The starting design was a 65-residue minibinder set against a cell wall protein from Arthrobacter.

Target: MPSSSVSASSLDSEISPHAKGTTLKFECNNPIGAGLTAADLGAGTEKPGVPEVLYINTTSTGTGPNQWGDGVTSDGLQFQKMGLVMKAGTAFTLSVPTEKRGRTKIGWSNSGYTLADELVIPGCTSAQANANWIVYPGGFWLKEPGGVPLEATTDQTTQTIYSPIGKTCS

Starting binder: LRYDPDKDTLTFIDLDGNERVAISINPNNRITSEDITGLEIKPFFVRVTYRQDGEERSALFFYER

Predicted complex (target, then binder):
Amino acid sequence: MPSSSVSASSLDSEISPHAKGTTLKFECNNPIGAGLTAADLGAGTEKPGVPEVLYINTTSTGTGPNQWGDGVTSDGLQFQKMGLVMKAGTAFTLSVPTEKRGRTKIGWSNSGYTLADELVIPGCTSAQANANWIVYPGGFWLKEPGGVPLEATTDQTTQTIYSPIGKTCS
Amino acid sequence: LRYDPDKDTLTFIDLDGNERVAISINPNNRITSEDITGLEIKPFFVRVTYRQDGEERSALFFYER
């Protein structure tokens, strides 16, 4: 099965995502990284997220916003590659706030590009021993740079995570 | 040590002398091999230190199978 990252590096290319829908069930089977401990995430622990559930972006602890540009497009939105880090065994739902769904979609998966308003994560597990954290490829589909809100819902709470993409969150 | 911006991949020689390939999960399009200032090789990933936009940053690059 081809794992194509070429589309993610193409500027202005229009693509058709592998799956689109309002709510998609998350596919757990091919993470890009597993077996990470909390210590392995050190630089990433200050990233947008919900402690002990998930973090968005595993890139450095720098003070600037994440990069914007040169992503593929679909449905008038440009893809922004961004890692999704999740605690093994923890279920949650990621939802684009209703008022932003014309301007923002999300697409984390293990099988290529997806495009959705919501992702239902079923508490993915890792085949590697000692796995506490699992990393999946994917990202945001955006109309423009900015502070991107995403609601994370567990059985305990709902919290909004703001990801600075191309600009700081204001 | 080589960074391929088209694939977001890093190729390097590990401590045992073997060539390894690792990939980034975040956009890294403006980095070159010359931007990389450090490499911490771990069993499941490599931590890369690099300069970008006037800052020193680090990121995890995960080994391909």

The binder's loop from S24 to P27 lay along target K81 and G83, with N26 hydrogen bonding to target N57, T58 and T59. Its sixth strand ran beside the target loop from T59 to T63, and its F62 rested on target I32, G33, L36 and V135. Binder D8 formed a salt bridge with target K81, while binder F45 and R47 met target D40. All structures and outcomes here were computed, and none was tested by experiment.

## Variant 1: D8E, S58T

Introducing D8E and S58T increased the binder's predicted affinity. E8 kept the salt bridge to target K81. Binder T58 kept its backbone pairing with target S60 and added hydrogen bonds to target S60 and T61. Threonine favors strand geometry, which may have helped, though neither mutation was tested alone. Both were carried forward.

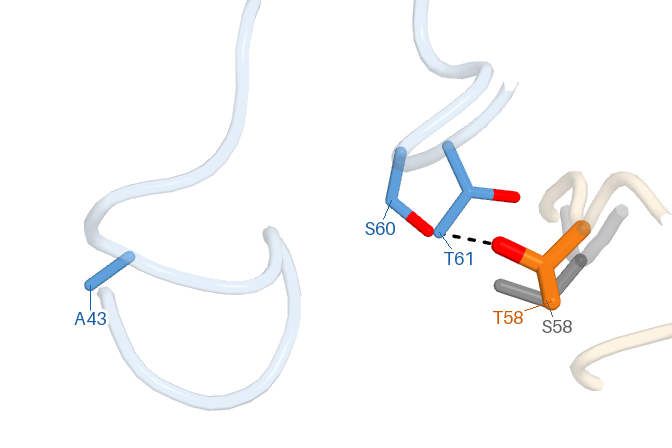
S58T near target S60 and T61, with the old side chain gray, the new one orange and target residues blue. Throughout, dashed lines are the polar contacts of just the one model drawn; the text goes by what most predictions agree on, which may be fewer bonds.

## Variant 2: N29K, F44M, E55D, A59F

With N29K, F44M, E55D and A59F, the binder was predicted to grip about as tightly as the current lead. K29 reached target D70, M44 lay against target A34 and G35, and F59 against target T59. The shorter D55 held only the backbone of target T63, losing G62 and G64. Gains and losses may have cancelled, and nothing was kept.

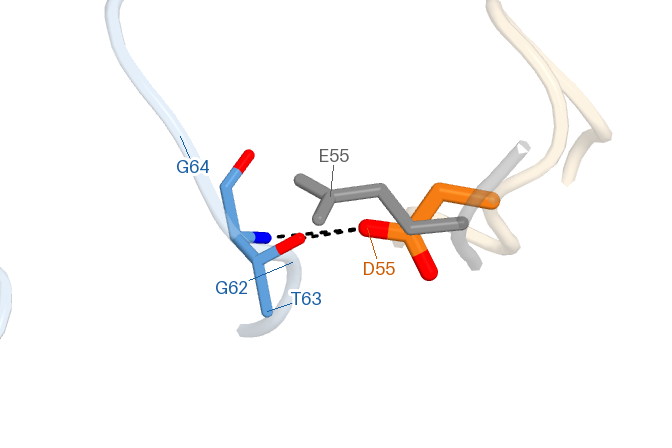
E55D beside target G62, T63 and G64.

## Variant 3: R47E, D53N

The binder was changed by R47E and D53N, and its predicted binding was severely impaired. No reliable bound arrangement emerged. R47 had hydrogen bonded to the backbone of target D40, and D53 to target Q67. Glutamate cannot replace arginine as a donor and might repel D40, but D53N could also have contributed. The lead stood.

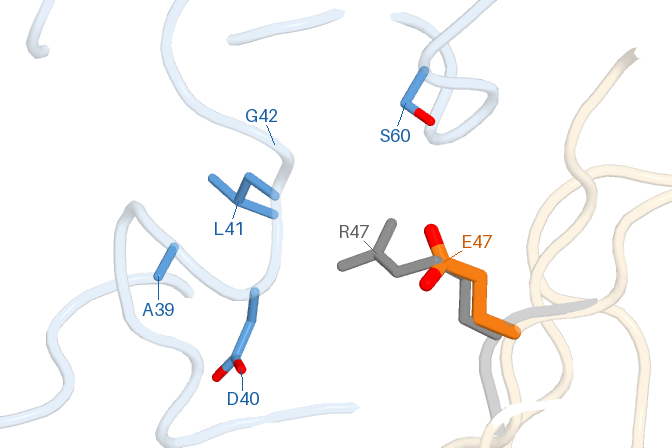
R47E, overlaid on the earlier pose, near target D40 and S60.

## Variant 4: E8Y, F44L, R47I, F62L

For E8Y, F44L, R47I and F62L, the computed call was much worse, and the binder could not be placed with confidence. The set removed the charge paired with target K81, the donor to target D40 and the ring on the target's hydrophobic patch around I32. F44 had only grazed target Q128. Any of these losses could have mattered, and the set was dropped.

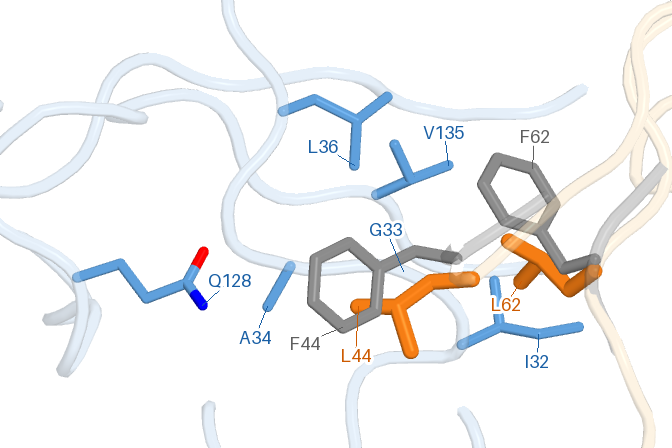
F62L and F44L, overlaid on the earlier pose, near target I32, L36, Q128 and V135.

## Variant 5: L60H

The L60H variant's affinity was estimated to be far below the current lead's, with no dependable pose. Binder L60, on the sixth strand, had only brushed target L36, D40 and T58, so its contacts hardly explained the loss. Perhaps the position was too enclosed for a polar ring, or leucine supported the binder's own fold. Leucine stayed.

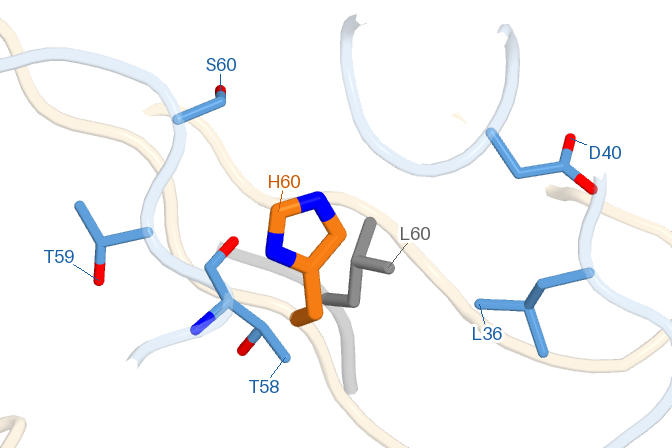
L60H, overlaid on the earlier pose, near target L36, D40 and T58.

## Variant 6: A59T

Given A59T, the variant was expected to surpass the current lead in binding. Alanine had scarcely reached target T58 and T59. Threonine hydrogen bonded to their backbones and side chains and packed against target T59. A small hydroxyl-bearing residue apparently suited this threonine-rich loop, and the variant became the lead.

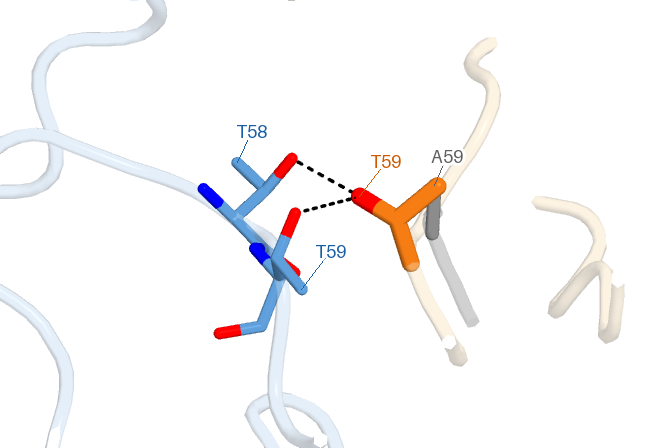
A59T beside target T58 and T59.

## Variant 7: F62I

Introducing F62I sharply decreased predicted affinity and left the pose uncertain. Phenylalanine had covered target I32, G33, L36 and V135. Isoleucine is also hydrophobic, but shorter and branched near the backbone, so it probably could not span that patch. F62 was retained.

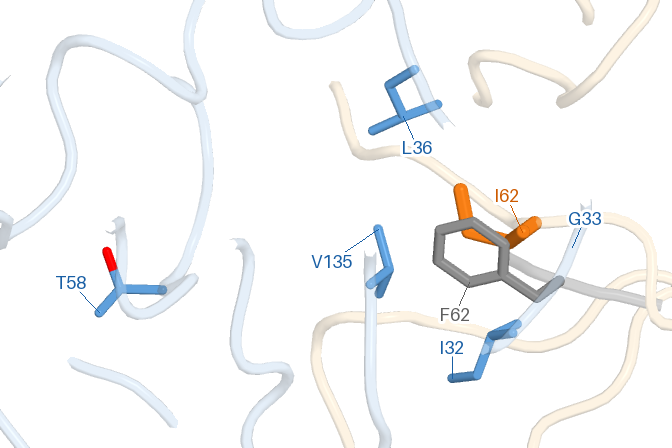
F62I near target I32, G33, L36 and V135.

## Variant 8: E8D, N26D, P27G, T59A

Once E8D, N26D, P27G and T59A were made, the modelled grip was far looser than the current lead's, without a trustworthy pose. Two mutations reversed accepted changes. N26D altered the amide bonded to target N57, T58 and T59, and P27G replaced a rigid ring lying on target N66, K81 and M82 with flexible glycine. Their effects could not be separated, and all were discarded.

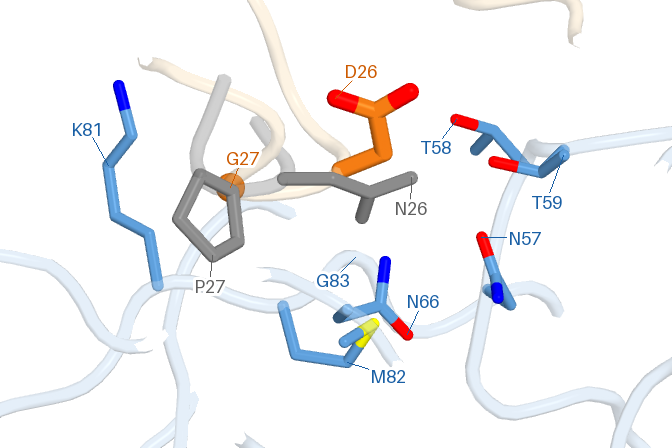
N26D and P27G, overlaid on the earlier pose, near target N57, T58, T59 and K81.

## Variant 9: F44K

The binder was changed by F44K, and enhanced binding was predicted. In this loop, phenylalanine had made only glancing contact with target Q128. Lysine hydrogen bonded to the backbone of target G35 and lay against L36, plausibly because it combines a flexible carbon chain with a donor tip. Although binder T59 lost its bonds to target T58, this became the lead.

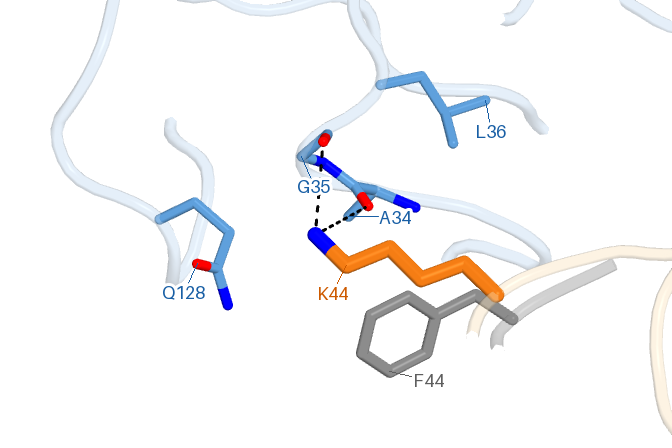
F44K near target G35, L36 and Q128.

## Variant 10: P27Y

For P27Y, the predicted call was much worse. Proline had sat on target Q67 and K81, whereas tyrosine spread across G69, G71, F79, Q80 and K81. Elsewhere, binder K44 lost its bond to target G35. The bulky ring may have shifted the binder despite touching more of the target. It was not kept.

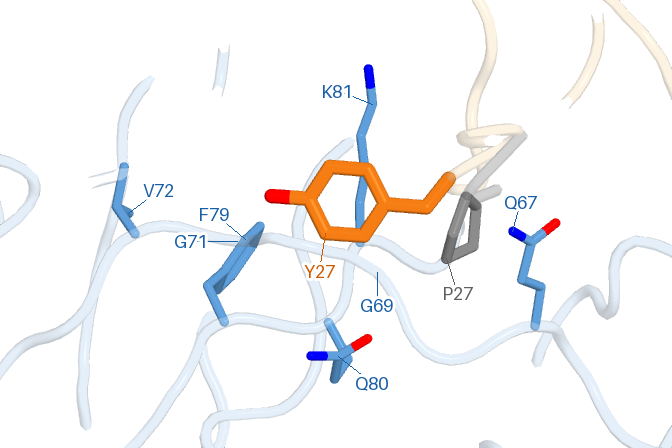
P27Y among target Q67, G69, F79, Q80 and K81.

## Variant 11: I25P, P27N, I31L

With I25P, P27N and I31L, affinity was estimated to be higher than the current lead's. P25 preserved the backbone bonds to target M82 and G83, while its packing moved from I32 and G83 to target T58. N27 still lay on target Q67 and K81, but now hydrogen bonded to their backbones and to Q80. L31 only skimmed Q67. The new bonds offered a likely explanation, though no mutation was isolated, and all three were carried forward.

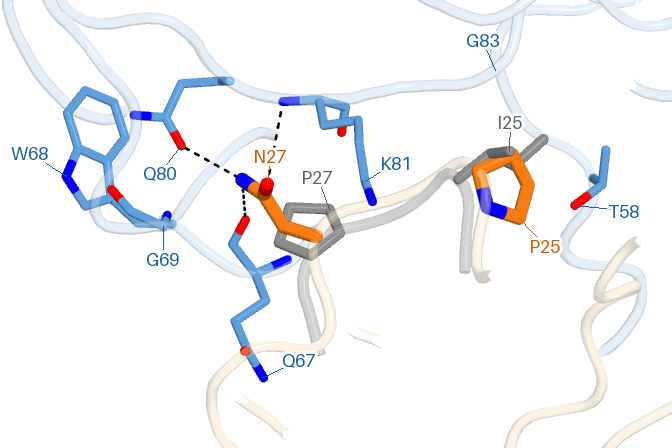
I25P and P27N near target T58, Q67, Q80, K81 and G83.

## Variant 12: E55A, F62Y

Given E55A and F62Y, the variant was expected to fall short of the current lead in binding. Alanine gave up glutamate's contacts with target G62, T63 and G64, and nearby binder R57 lost target G64 and P65. Tyrosine kept most of the hydrophobic patch but no longer met target T58. Either the released loop or the added hydroxyl could have been responsible. The lead stood.

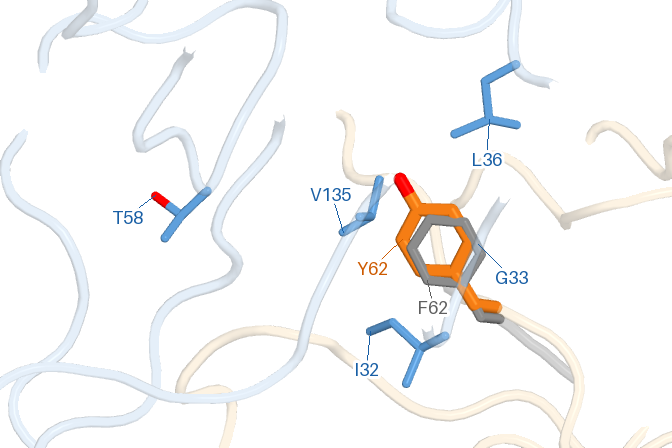
F62Y against target I32, G33, L36 and V135.

## Variant 13: N28M

Introducing N28M left predicted affinity essentially unchanged. Both side chains only grazed target Q67, suggesting that this loop position contributed little directly. New hydrogen bonds elsewhere, including binder N29 to target W68, brought no net gain, and the mutation was not adopted here.

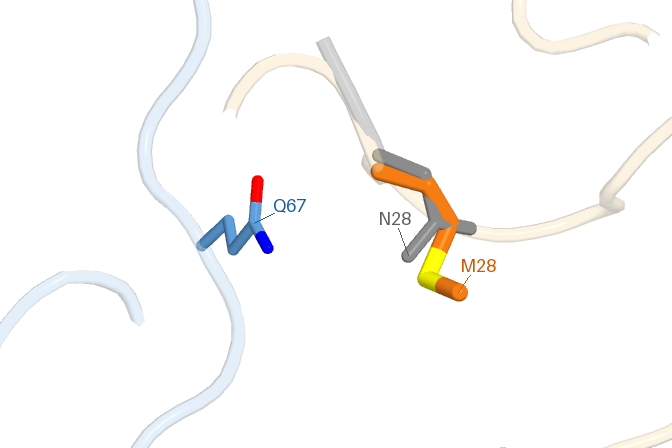
N28M beside target Q67.

## Variant 14: L1M, I23T, N28M, N29R

Once L1M, I23T, N28M and N29R were made, the binder was predicted to grip more tightly than the current lead. The mutated residues explained little: M1 stayed off the target, T23 and M28 barely reached it, and R29 kept the existing backbone bond to target Q67. The benefit may have been indirect, since binder P25 gained packing on target I32 and G83, and binder N26 a bond to target T59. All four entered the lead.

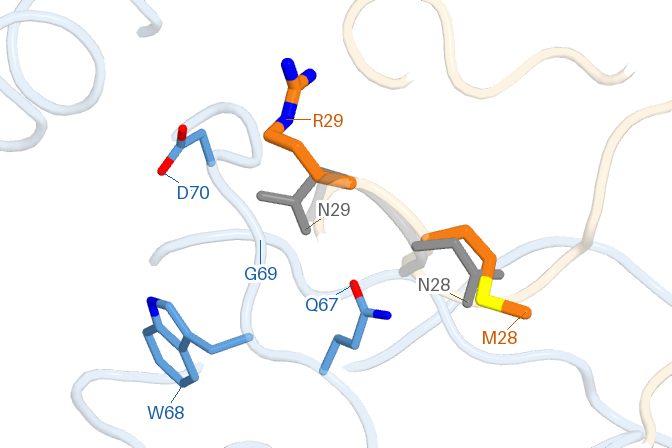
N29R and N28M near target Q67, W68, G69 and D70.

## Variant 15: P25D, K44R, E56T

The binder was changed by P25D, K44R and E56T, with impaired binding predicted. D25 bonded to target N57 but gave up packing on target I32 and T58, and neighboring N26 lost its bonds to target T58 and T59. R44 lacked lysine's bonds to target G35 and Q128. A backbone bond from T56 to target T61 apparently could not compensate, and the set was dropped.

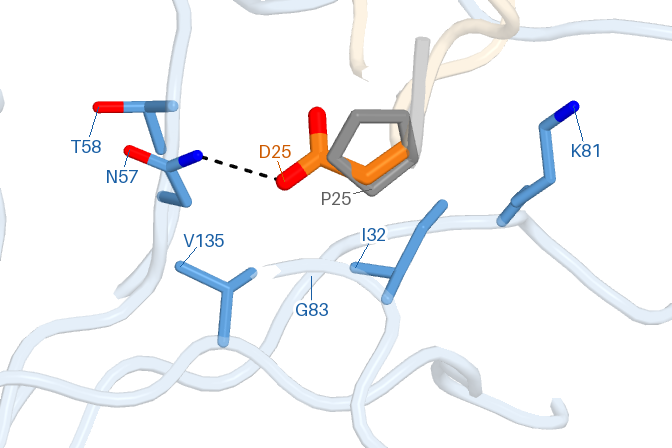
P25D near target I32, N57, T58 and G83.

## Variant 16: N26D, R29Q, T58S

For N26D, R29Q and T58S, the computed call was no real difference. D26 bonded to target T58 and G83 but lost the bonds to target N57 and T59. Q29 added contacts with target G69 and D70, and S58 bonded more extensively to target T61. Aspartate was thus tolerated at binder position 26, at least in this company. The lead was unchanged.

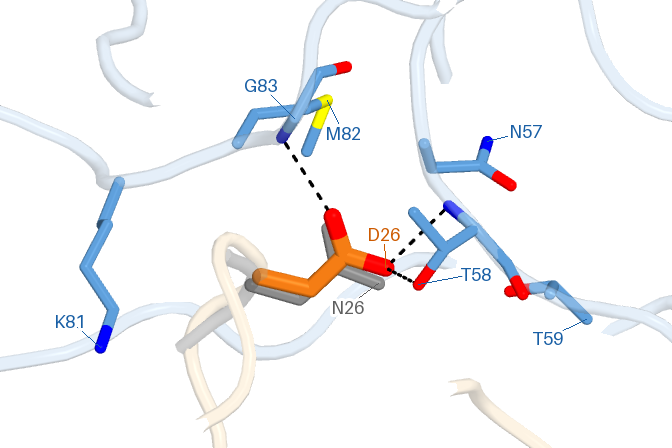
N26D near target N57, T58, T59 and G83.

## Variant 17: R29I, L31A, R57M, L60F

With R29I, L31A, R57M and L60F, affinity was estimated to be far lower than the current lead's. M57 still touched target T59 but could not replace arginine's bonds to the backbone of G64 and P65. F60 traded target T58 for D40 while keeping L41. I29 lost the bond to target Q67, and A31 made no lasting contact. Binder P25 and N26 also lost target T58, suggesting a wider disturbance. None was kept.

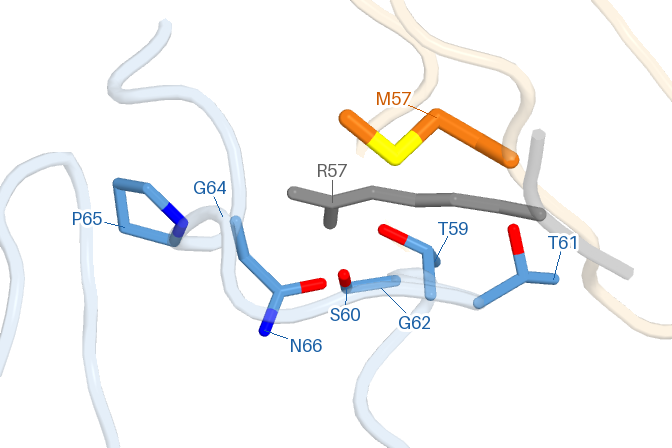
R57M near target T59, G64 and P65.

## Variant 18: P25F, N27I, V46L

Given P25F, N27I and V46L, the variant was expected to bind less well than the current lead. F25 packed on target I32 and P137 but no longer on T58 or G83. I27 lay against target Q67, Q80 and K81 without asparagine's hydrogen bonds, and position 46 remained off the interface. Packing seemed a poor substitute for those bonds, though the cause was not isolated. The lead stood.

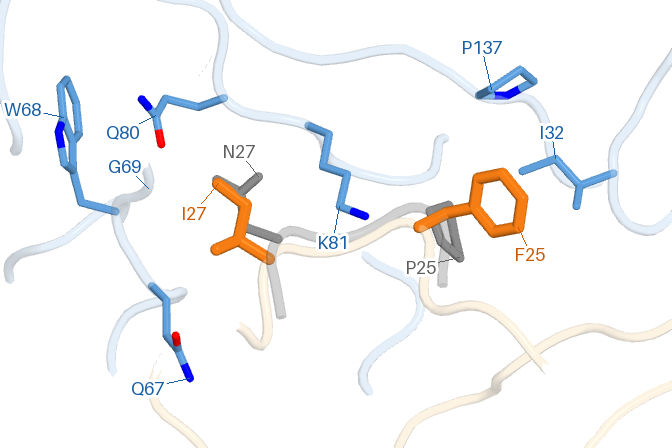
P25F and N27I near target I32, Q67, Q80, K81 and P137.

## Variant 19: L60E

Introducing L60E greatly decreased predicted affinity. Leucine had by now packed against target L41 and T58, whereas glutamate only grazed target D40, K47 and N57. Binder P25 and N26 again lost target T58. Together with L60H, this suggested that a compact nonpolar side chain was needed to seat this region. Leucine stayed.

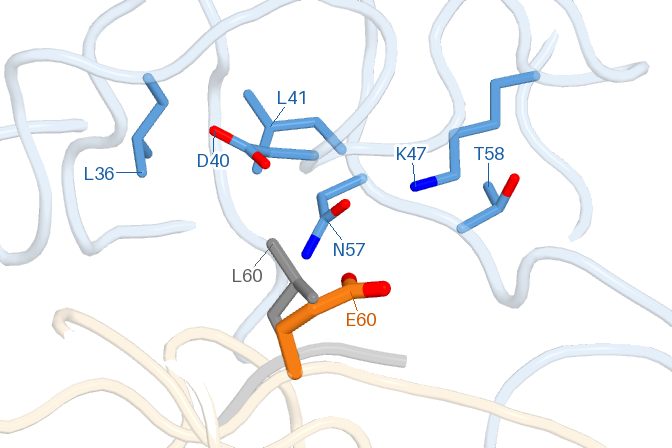
L60E near target D40, L41, K47 and T58.

## What the target favored

The best design overall was variant 14, with a confidently modelled interface and much better predicted binding than the start. It carried L1M, D8E, I23T, I25P, P27N, N28M, N29R, I31L, F44K, S58T and A59T.

Final binder: MRYDPDKETLTFIDLDGNERVATSPNNMRRLTSEDITGLEIKPKFVRVTYRQDGEERTTLFFYER

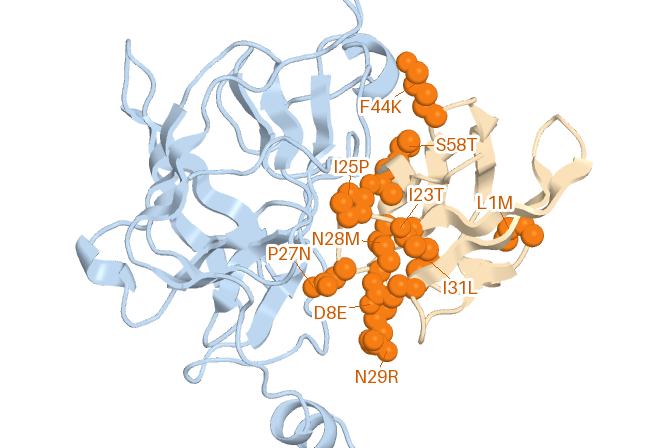
The final complex, with the target pale blue, the binder pale orange and side chains that differ from the start as orange spheres.

The predictions favored two hydrophobic anchors on the binder: phenylalanine at 62, over target I32, L36 and V135, and leucine at 60, against target L41 and T58. Around them, they favored side chains that hydrogen bond to the target's loops, often to the backbone. Single mutations supported binder T59 beside target T58 and T59, and binder K44 beside target G35.

Evidence from combined mutations also favored binder P25, N26 and N27 between the target's N57–T59 and Q80–G83 stretches. It likewise supported binder E55 and R57 along target T63–P65, binder R47 at target D40, and an acidic residue at 8 facing target K81.

The clearest things to avoid were isoleucine at binder position 62, histidine or glutamate at 60, and tyrosine at 27. Variants that stripped the hydrogen-bonding groups from 27, 47, 55 or 57 were also predicted to bind more weakly, though each carried other mutations too.